Side-chain edits in an antibody Fv modelled against a Paracoccus aminophilus DUF2513 domain-containing protein

Target sequence: MKLDMELVRDILLWIEENQVTPRAEIDDIPIAGKTDVEIGYHVALLCQAGFLDASLEEVTGTDGEDYLIYTVRTIWMTGHDLLDNLRSKSALDEAVALAASAGKGGLISVYKALQDSAVAAMIAYAAARIRGT

Starting Fv sequence: VH: QVQLVESGAEVKKPGSSVKVSCKASGGTFSSNVLSWVRQAPGQGPEWMGGIHLTYKAAKYAPKFQGRVTITADDFAGTVYMELSSLRSEDTAMYYCAKRESPVIYYGIAVWGKGTTVTVSS VL: QSVLTQPPSVSAAPGQKVTISCSGSSSNKGISYVSWYQQLPGTAPKLLIYDDDERPSGIPDRFSGSKSGTSATLGITGLQTGDEADYYCGTVLPSPLGAWVFGGGTKLTVL

The site comprised an acidic loop (Glu25, Asp27, Asp28) preceded by Arg23, a strand surface bearing Glu57, Val59, Tyr67 and Ile69, and the helix residues Asn18 and Asp36. Initially, CDR-H1 and CDR-H3 met the acidic loop, CDR-L2 paired with Arg23, and CDR-H2 and CDR-L3 covered the strands. Fv residues are marked VH or VL and numbered sequentially along each chain; unmarked residues belong to the target.

Every structure and binding outcome described here was computed rather than measured. Each variant was compared with the parent sequence, the best design up to that point.

1. The first variant combined VH Thr54Ala, VH Ala57Gly and VL Asp51Ile. VH Thr54 had grazed Asp36, VH Ala57 had rested on Val59, and VL Asp51 had held Arg23 through a salt bridge and a backbone hydrogen bond. Predicted affinity was far lower, and no reliable complex emerged. Removing a charged partner of Arg23 was a plausible cause, although the edits were not separated.

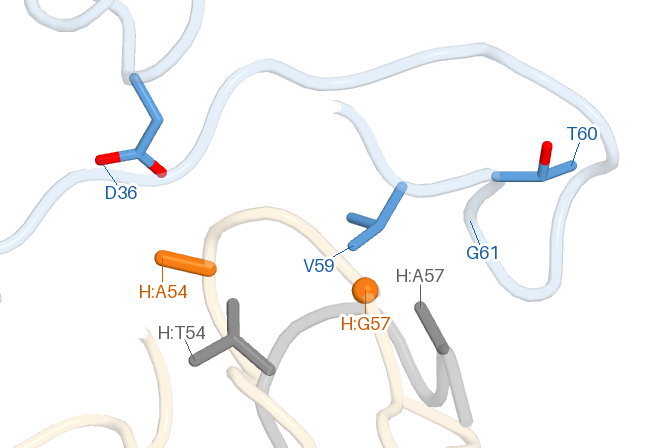
VH Ala57Gly and VH Thr54Ala near Asp36 and Val59, with old side chains in gray, new ones in orange and target residues in blue. Throughout, dashed lines are the polar contacts of just the one model drawn; a bond that most other predictions lack is treated as absent in the text.

2. VH Ala57Trp, VH Lys59Arg and VH Pro102Arg altered, respectively, a contact with Val59, a salt bridge to Glu57, and a residue lying against Glu25 with a backbone hydrogen bond to it. The variant greatly underperformed in silico and could not be placed with confidence. Crowding by tryptophan or loss of proline's constraint on CDR-H3 may have contributed.

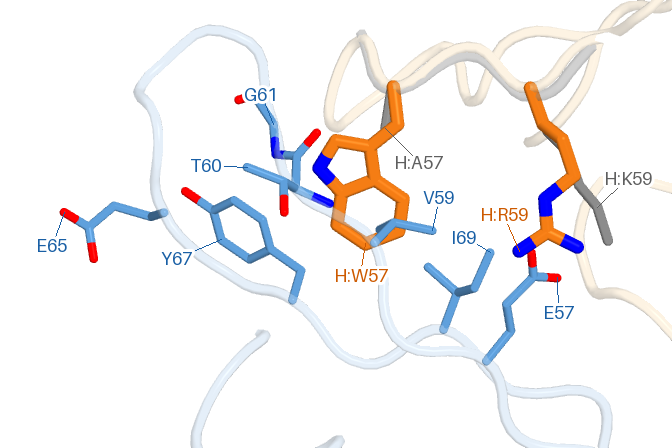
VH Ala57Trp and VH Lys59Arg laid onto the parent's pose, near Glu57, Val59 and Tyr67.

3. VH Tyr106Arg replaced a tyrosine that lay against Glu25 and hydrogen-bonded to it. The edit was predicted to improve binding and entered the parent sequence. Arginine stayed against Glu25, formed a salt bridge with it and hydrogen-bonded to the Arg23 backbone. Nearby, VH Pro102 shifted its backbone bond from Glu25 to Asp27, and VH Tyr105 lost its contacts with Glu25 and Thr71. The gain probably came from a long, positive side chain that could serve a carboxylate and a backbone group at once.

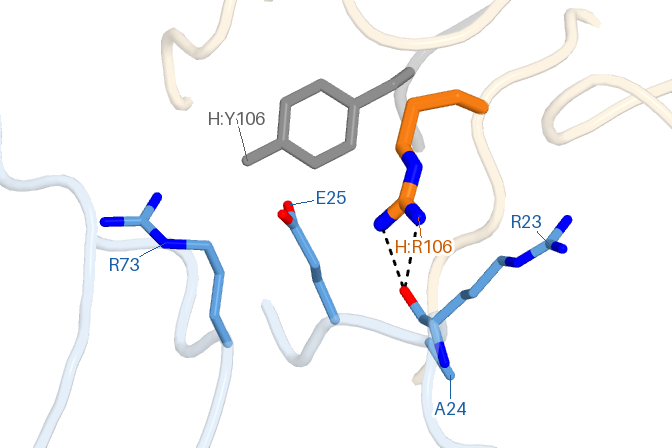
VH Tyr106Arg with Arg23, Ala24, Glu25 and Arg73.

4. VH His52Gln, VH Tyr105Lys and VH Arg106Gln were applied together. VH His52 had touched Ile69, VH Tyr105 had touched Ala24, and VH Arg106 had engaged Arg23 and Glu25. The modelled interface deteriorated sharply, leaving no dependable pose. Glutamine cannot form the Glu25 salt bridge, but removing two rings from nonpolar contacts could also have mattered.

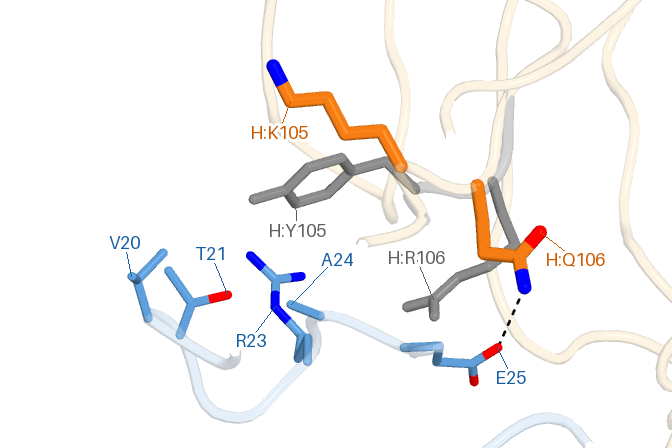
VH Arg106Gln and VH Tyr105Lys near Thr21, Arg23, Ala24 and Glu25.

5. VH Tyr105Phe changed the ring beside Ala24, and VL Pro94Val changed a residue in marginal contact with Ser55. The pair was predicted to impair binding severely, and the complex was not confidently modelled. These modest contacts did not explain so large a loss; an altered CDR-L3 shape without the proline was one possibility.

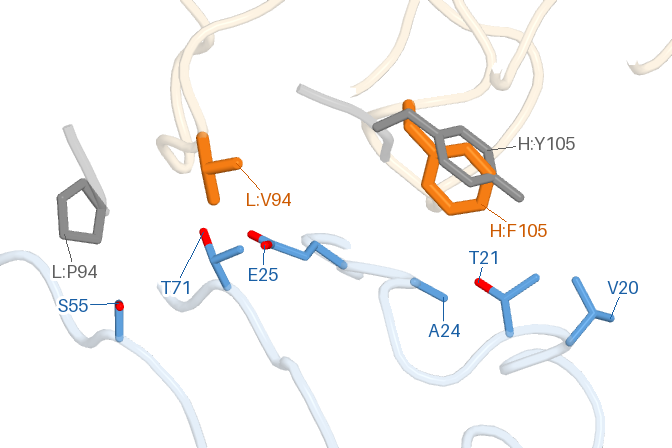
VH Tyr105Phe and VL Pro94Val near Thr21, Ala24, Ser55 and Thr71.

6. VH Val103Ile and VL Leu97Phe enlarged residues that had touched Asn18 and Ile69, respectively. This variant outperformed the parent sequence in silico, and both edits were carried forward. VH Ile103 reached Trp14 and Ile26 as well as Asn18, while VL Phe97 spread across Glu57, Val59 and Ile69. VH Asn32 lost its bond to the Asp27 backbone. Broader nonpolar coverage was the likely benefit, though neither edit could be credited alone.

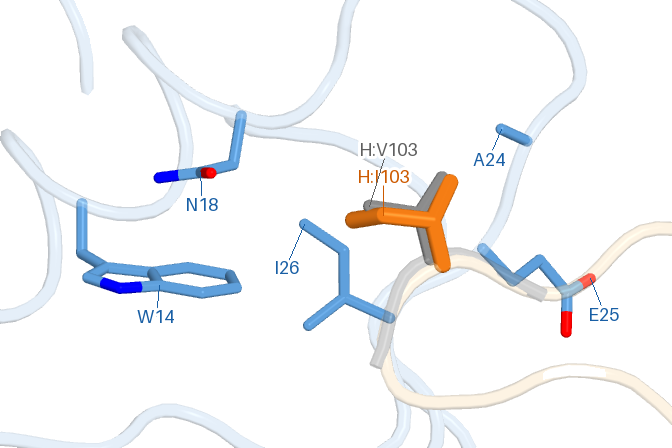
VH Val103Ile with Trp14, Asn18 and Ile26.

7. VH Ser30Gly, at a position without steady target contact, accompanied VH Ile103Thr, at the residue bordering Trp14, Asn18 and Ile26. Predicted affinity was lower. Threonine exchanged those contacts for a hydrogen bond to the Asn18 backbone, and a salt bridge between VH Arg99 and Asp27 disappeared. A polar side chain may have suited this partly hydrophobic patch poorly.

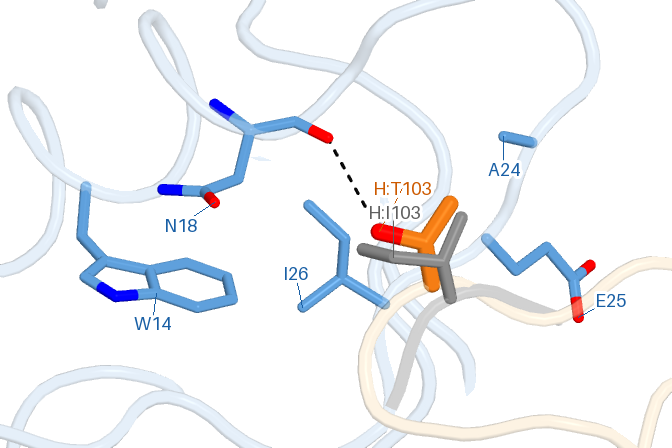
VH Ile103Thr with Trp14, Asn18 and Ile26.

8. VH Arg106Ile replaced the arginine bonded to Glu25 and the Arg23 backbone. This single edit was predicted to diminish binding greatly, and no trustworthy pose remained. Isoleucine offers neither a charge nor a side-chain hydrogen bond donor, whereas even the original tyrosine had bonded to Glu25, so the position appeared to need a polar partner for that carboxylate.

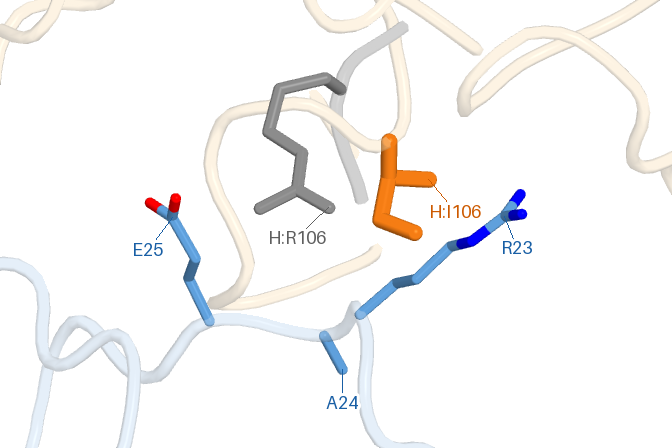
VH Arg106Ile laid onto the parent's pose, beside Arg23, Ala24 and Glu25.

9. VH Lys59Tyr exchanged a lysine that lay along Glu57 and formed a salt bridge with it. The variant fell far below the parent sequence in silico, with its placement uncertain. Loss of the charge pair, perhaps compounded by the bulk of a rigid ring, was the likely reason.

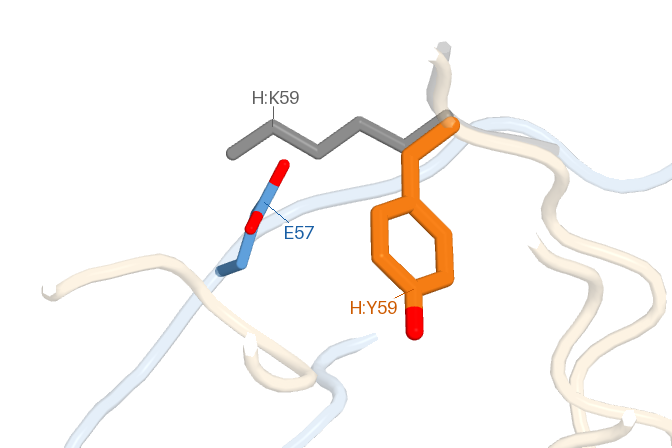
VH Lys59Tyr laid onto the parent's pose, beside Glu57.

10. VH Ile104Asp was paired with VL Pro96Leu. VH Ile104 had contacted Glu25, Asp27 and Thr71, with a backbone hydrogen bond to Glu25, and VL Pro96 had nestled against Ser55, Leu56, Glu57, Ile69 and Tyr70. The modelled interface deteriorated markedly. Leucine retained the proline's contacts and added a backbone bond to Glu57. Aspartate kept its backbone bond but brought a negative charge close to Glu25 and Asp27, and the salt bridge from VH Arg99 to Asp27 was lost. Repulsion was the most evident explanation, although a cost from the leucine could not be excluded.

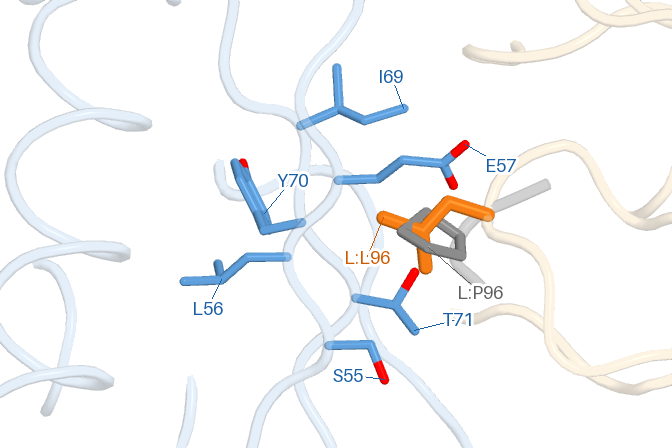
VL Pro96Leu with Ser55, Leu56, Glu57, Ile69 and Tyr70.

11. VH Ser101Phe replaced a serine hydrogen-bonded to Asp27. Predicted affinity was much lower. The ring settled against Asp28, while Asp27 lost its bonds to this position, VH Asn32 and VH Arg99. A bulky nonpolar group apparently disrupted the polar network around Asp27, and contacts gained on the strands did not compensate.

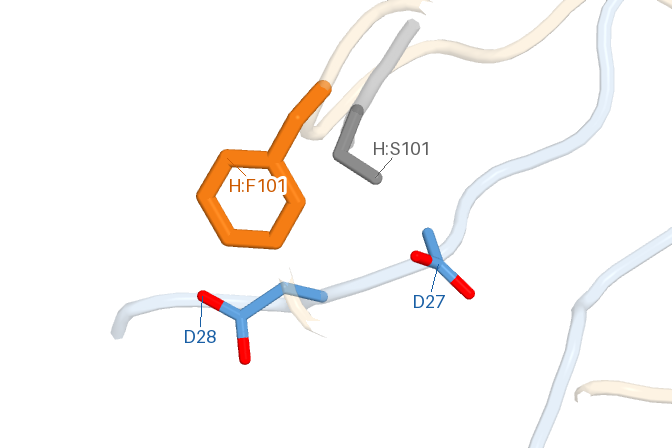
VH Ser101Phe with Asp27 and Asp28.

12. VH Arg106Lys and VL Pro96Leu changed the partner of Arg23 and Glu25 and the proline on the strand surface. Together they were predicted to impair binding heavily, and no pose was reliable. Lysine preserves the charge but lacks arginine's broad array of hydrogen bond donors. However, VL Pro96Leu had also featured in variant 10, so either edit could have been responsible.

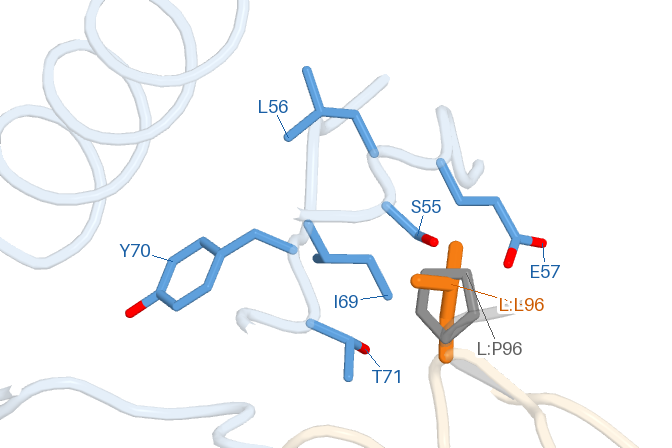
VL Pro96Leu near Ser55, Leu56, Glu57, Ile69 and Tyr70.

13. VH Thr54Lys, VH Ile104Gly and VL Gly98Ser came next. VH Thr54 had only brushed Asp36, VH Ile104 had sat against Glu25, Asp27 and Thr71, and VL Gly98 had made no lasting contact. The combination was predicted to boost binding and became the parent sequence. VH Lys54 formed salt bridges with Asp28 and Asp36, VH Gly104 kept just the backbone bond to Glu25, and VL Ser98 remained without a steady partner. VH Arg99 switched from Asp27 to Glu25, and VH Ile103 lost touch with Ile26. The new charge pairs offered the likeliest explanation, though this was not isolated. The tolerance of glycine suggested that variant 10 had suffered from something other than losing the isoleucine.

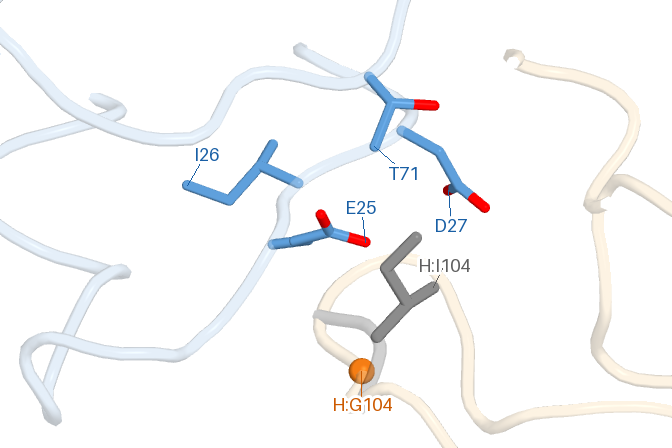
VH Ile104Gly with Glu25, Ile26, Asp27 and Thr71.

14. This variant carried VH Arg106Ser, VL Tyr33Met and VL Ser95Asn. VH Arg106 had bonded to Arg23 and Glu25, VL Tyr33 had leaned on Arg23, and VL Ser95 had skimmed Ser55, Glu57 and Thr71. It underperformed in silico. VH Ser106 made no steady contact, VL Met33 scarcely reached Arg23, and VL Asn95 remained peripheral. A looser hold on Arg23 and Glu25 was the probable cause, with serine too short to substitute for arginine.

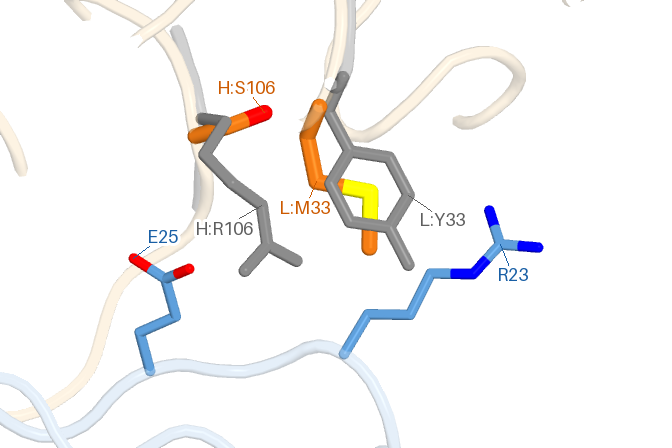
VH Arg106Ser and VL Tyr33Met with Arg23 and Glu25.

15. VH Ile103Thr was made alone, at a residue now resting chiefly on Asn18. The modelled interface deteriorated. Threonine again bonded to the Asn18 backbone, while VH Tyr105 lost a hydrogen bond to Thr21 and VL Glu54 lost its salt bridge to Arg23. The threonine could therefore have accounted for variant 7, its new bond seemingly worth less than a nonpolar side chain here.

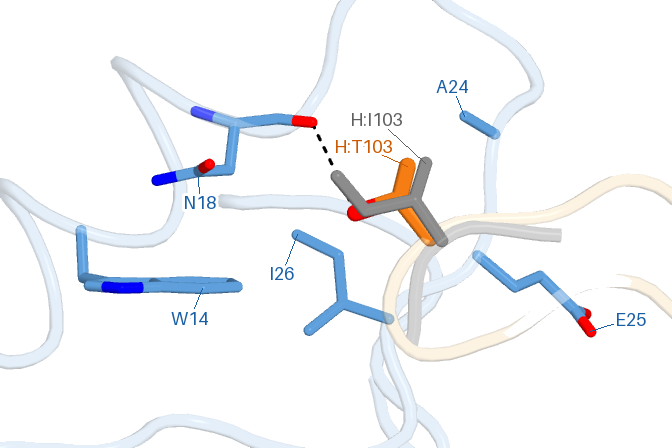
VH Ile103Thr beside Trp14, Asn18 and Ile26.

16. VH Ile103Val restored the starting residue at the Asn18 contact. Predicted affinity was essentially unchanged, and the parent sequence kept isoleucine. Valine made only light contacts with Trp14, Asn18, Ala24, Glu25 and Ile26. Since valine and threonine are similar in shape, polarity seemed to matter more than size. The result also hinted that VL Phe97 had driven the gain in variant 6, although the background had since changed.

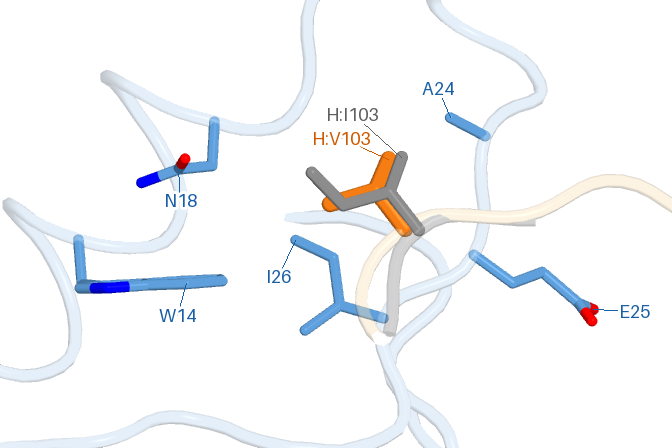
VH Ile103Val beside Trp14, Asn18 and Ile26.

17. VH Lys56Ser and VH Ser101His replaced a lysine lying against Thr62 and the serine bonded to Asp27. The pair was predicted to diminish binding. VH Ser56 hardly reached Thr62, and VH Tyr55 lost contact with Val59. VH His101 kept the Asp27 bond and touched Asp28, but VH Asn32 lost a hydrogen bond to Asp27, as it had with phenylalanine. A ring may have crowded this spot even when polar, though the CDR-H2 losses could also have contributed.

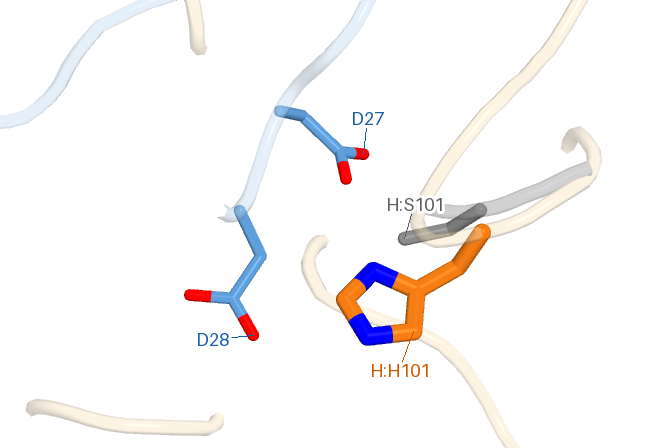
VH Ser101His with Asp27 and Asp28.

The best design was variant 13, which differed from the start by VH Thr54Lys, VH Val103Ile, VH Ile104Gly, VH Tyr106Arg, VL Leu97Phe and VL Gly98Ser. It far outperformed the starting Fv in silico, and its interface was modelled with moderate confidence.

Final Fv sequence: VH: QVQLVESGAEVKKPGSSVKVSCKASGGTFSSNVLSWVRQAPGQGPEWMGGIHLKYKAAKYAPKFQGRVTITADDFAGTVYMELSSLRSEDTAMYYCAKRESPIGYRGIAVWGKGTTVTVSS VL: QSVLTQPPSVSAAPGQKVTISCSGSSSNKGISYVSWYQQLPGTAPKLLIYDDDERPSGIPDRFSGSKSGTSATLGITGLQTGDEADYYCGTVLPSPFSAWVFGGGTKLTVL

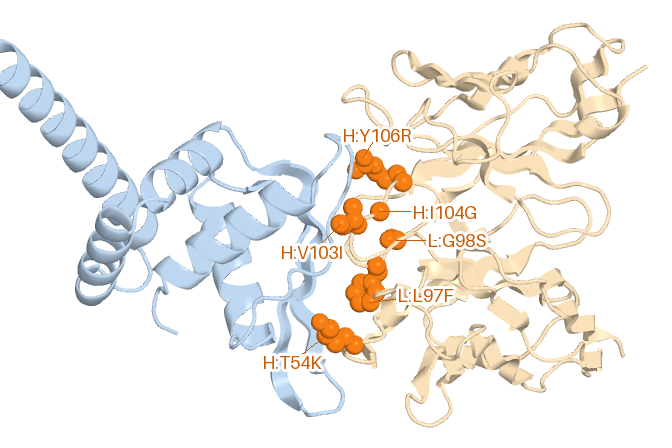
The final complex, with the target in pale blue, the Fv in pale orange and side chains that differ from the start as orange spheres.

Overall, the predictions favored positive side chains facing the target's carboxylates: VH Arg106 at Glu25 and VH Lys59 at Glu57, both supported by single edits, and probably VH Lys54 between Asp28 and Asp36. Asp27 was best served by the small polar residues VH Ser101 and VH Asn32, with VH Pro102 and VH Gly104 bonding to the loop's backbone. Arg23 was met by VL Asp51, VL Asp53 and VL Glu54 and flanked by VL Tyr33 and VH Tyr105. On the strands, the favored design covered Val59, Ile69 and their neighbors with the rings of VH His52, VH Tyr55, VL Pro96 and VL Phe97, while the Asn18 patch preferred isoleucine or valine at VH 103.

The predictions disfavored removing the charge at VH 59 or VH 106, a bulky ring at VH 101 and threonine at VH 103. Negative charge at VH 104 and replacement of the CDR-H3 or CDR-L3 prolines also appeared risky, although those edits were seen only in combination with others.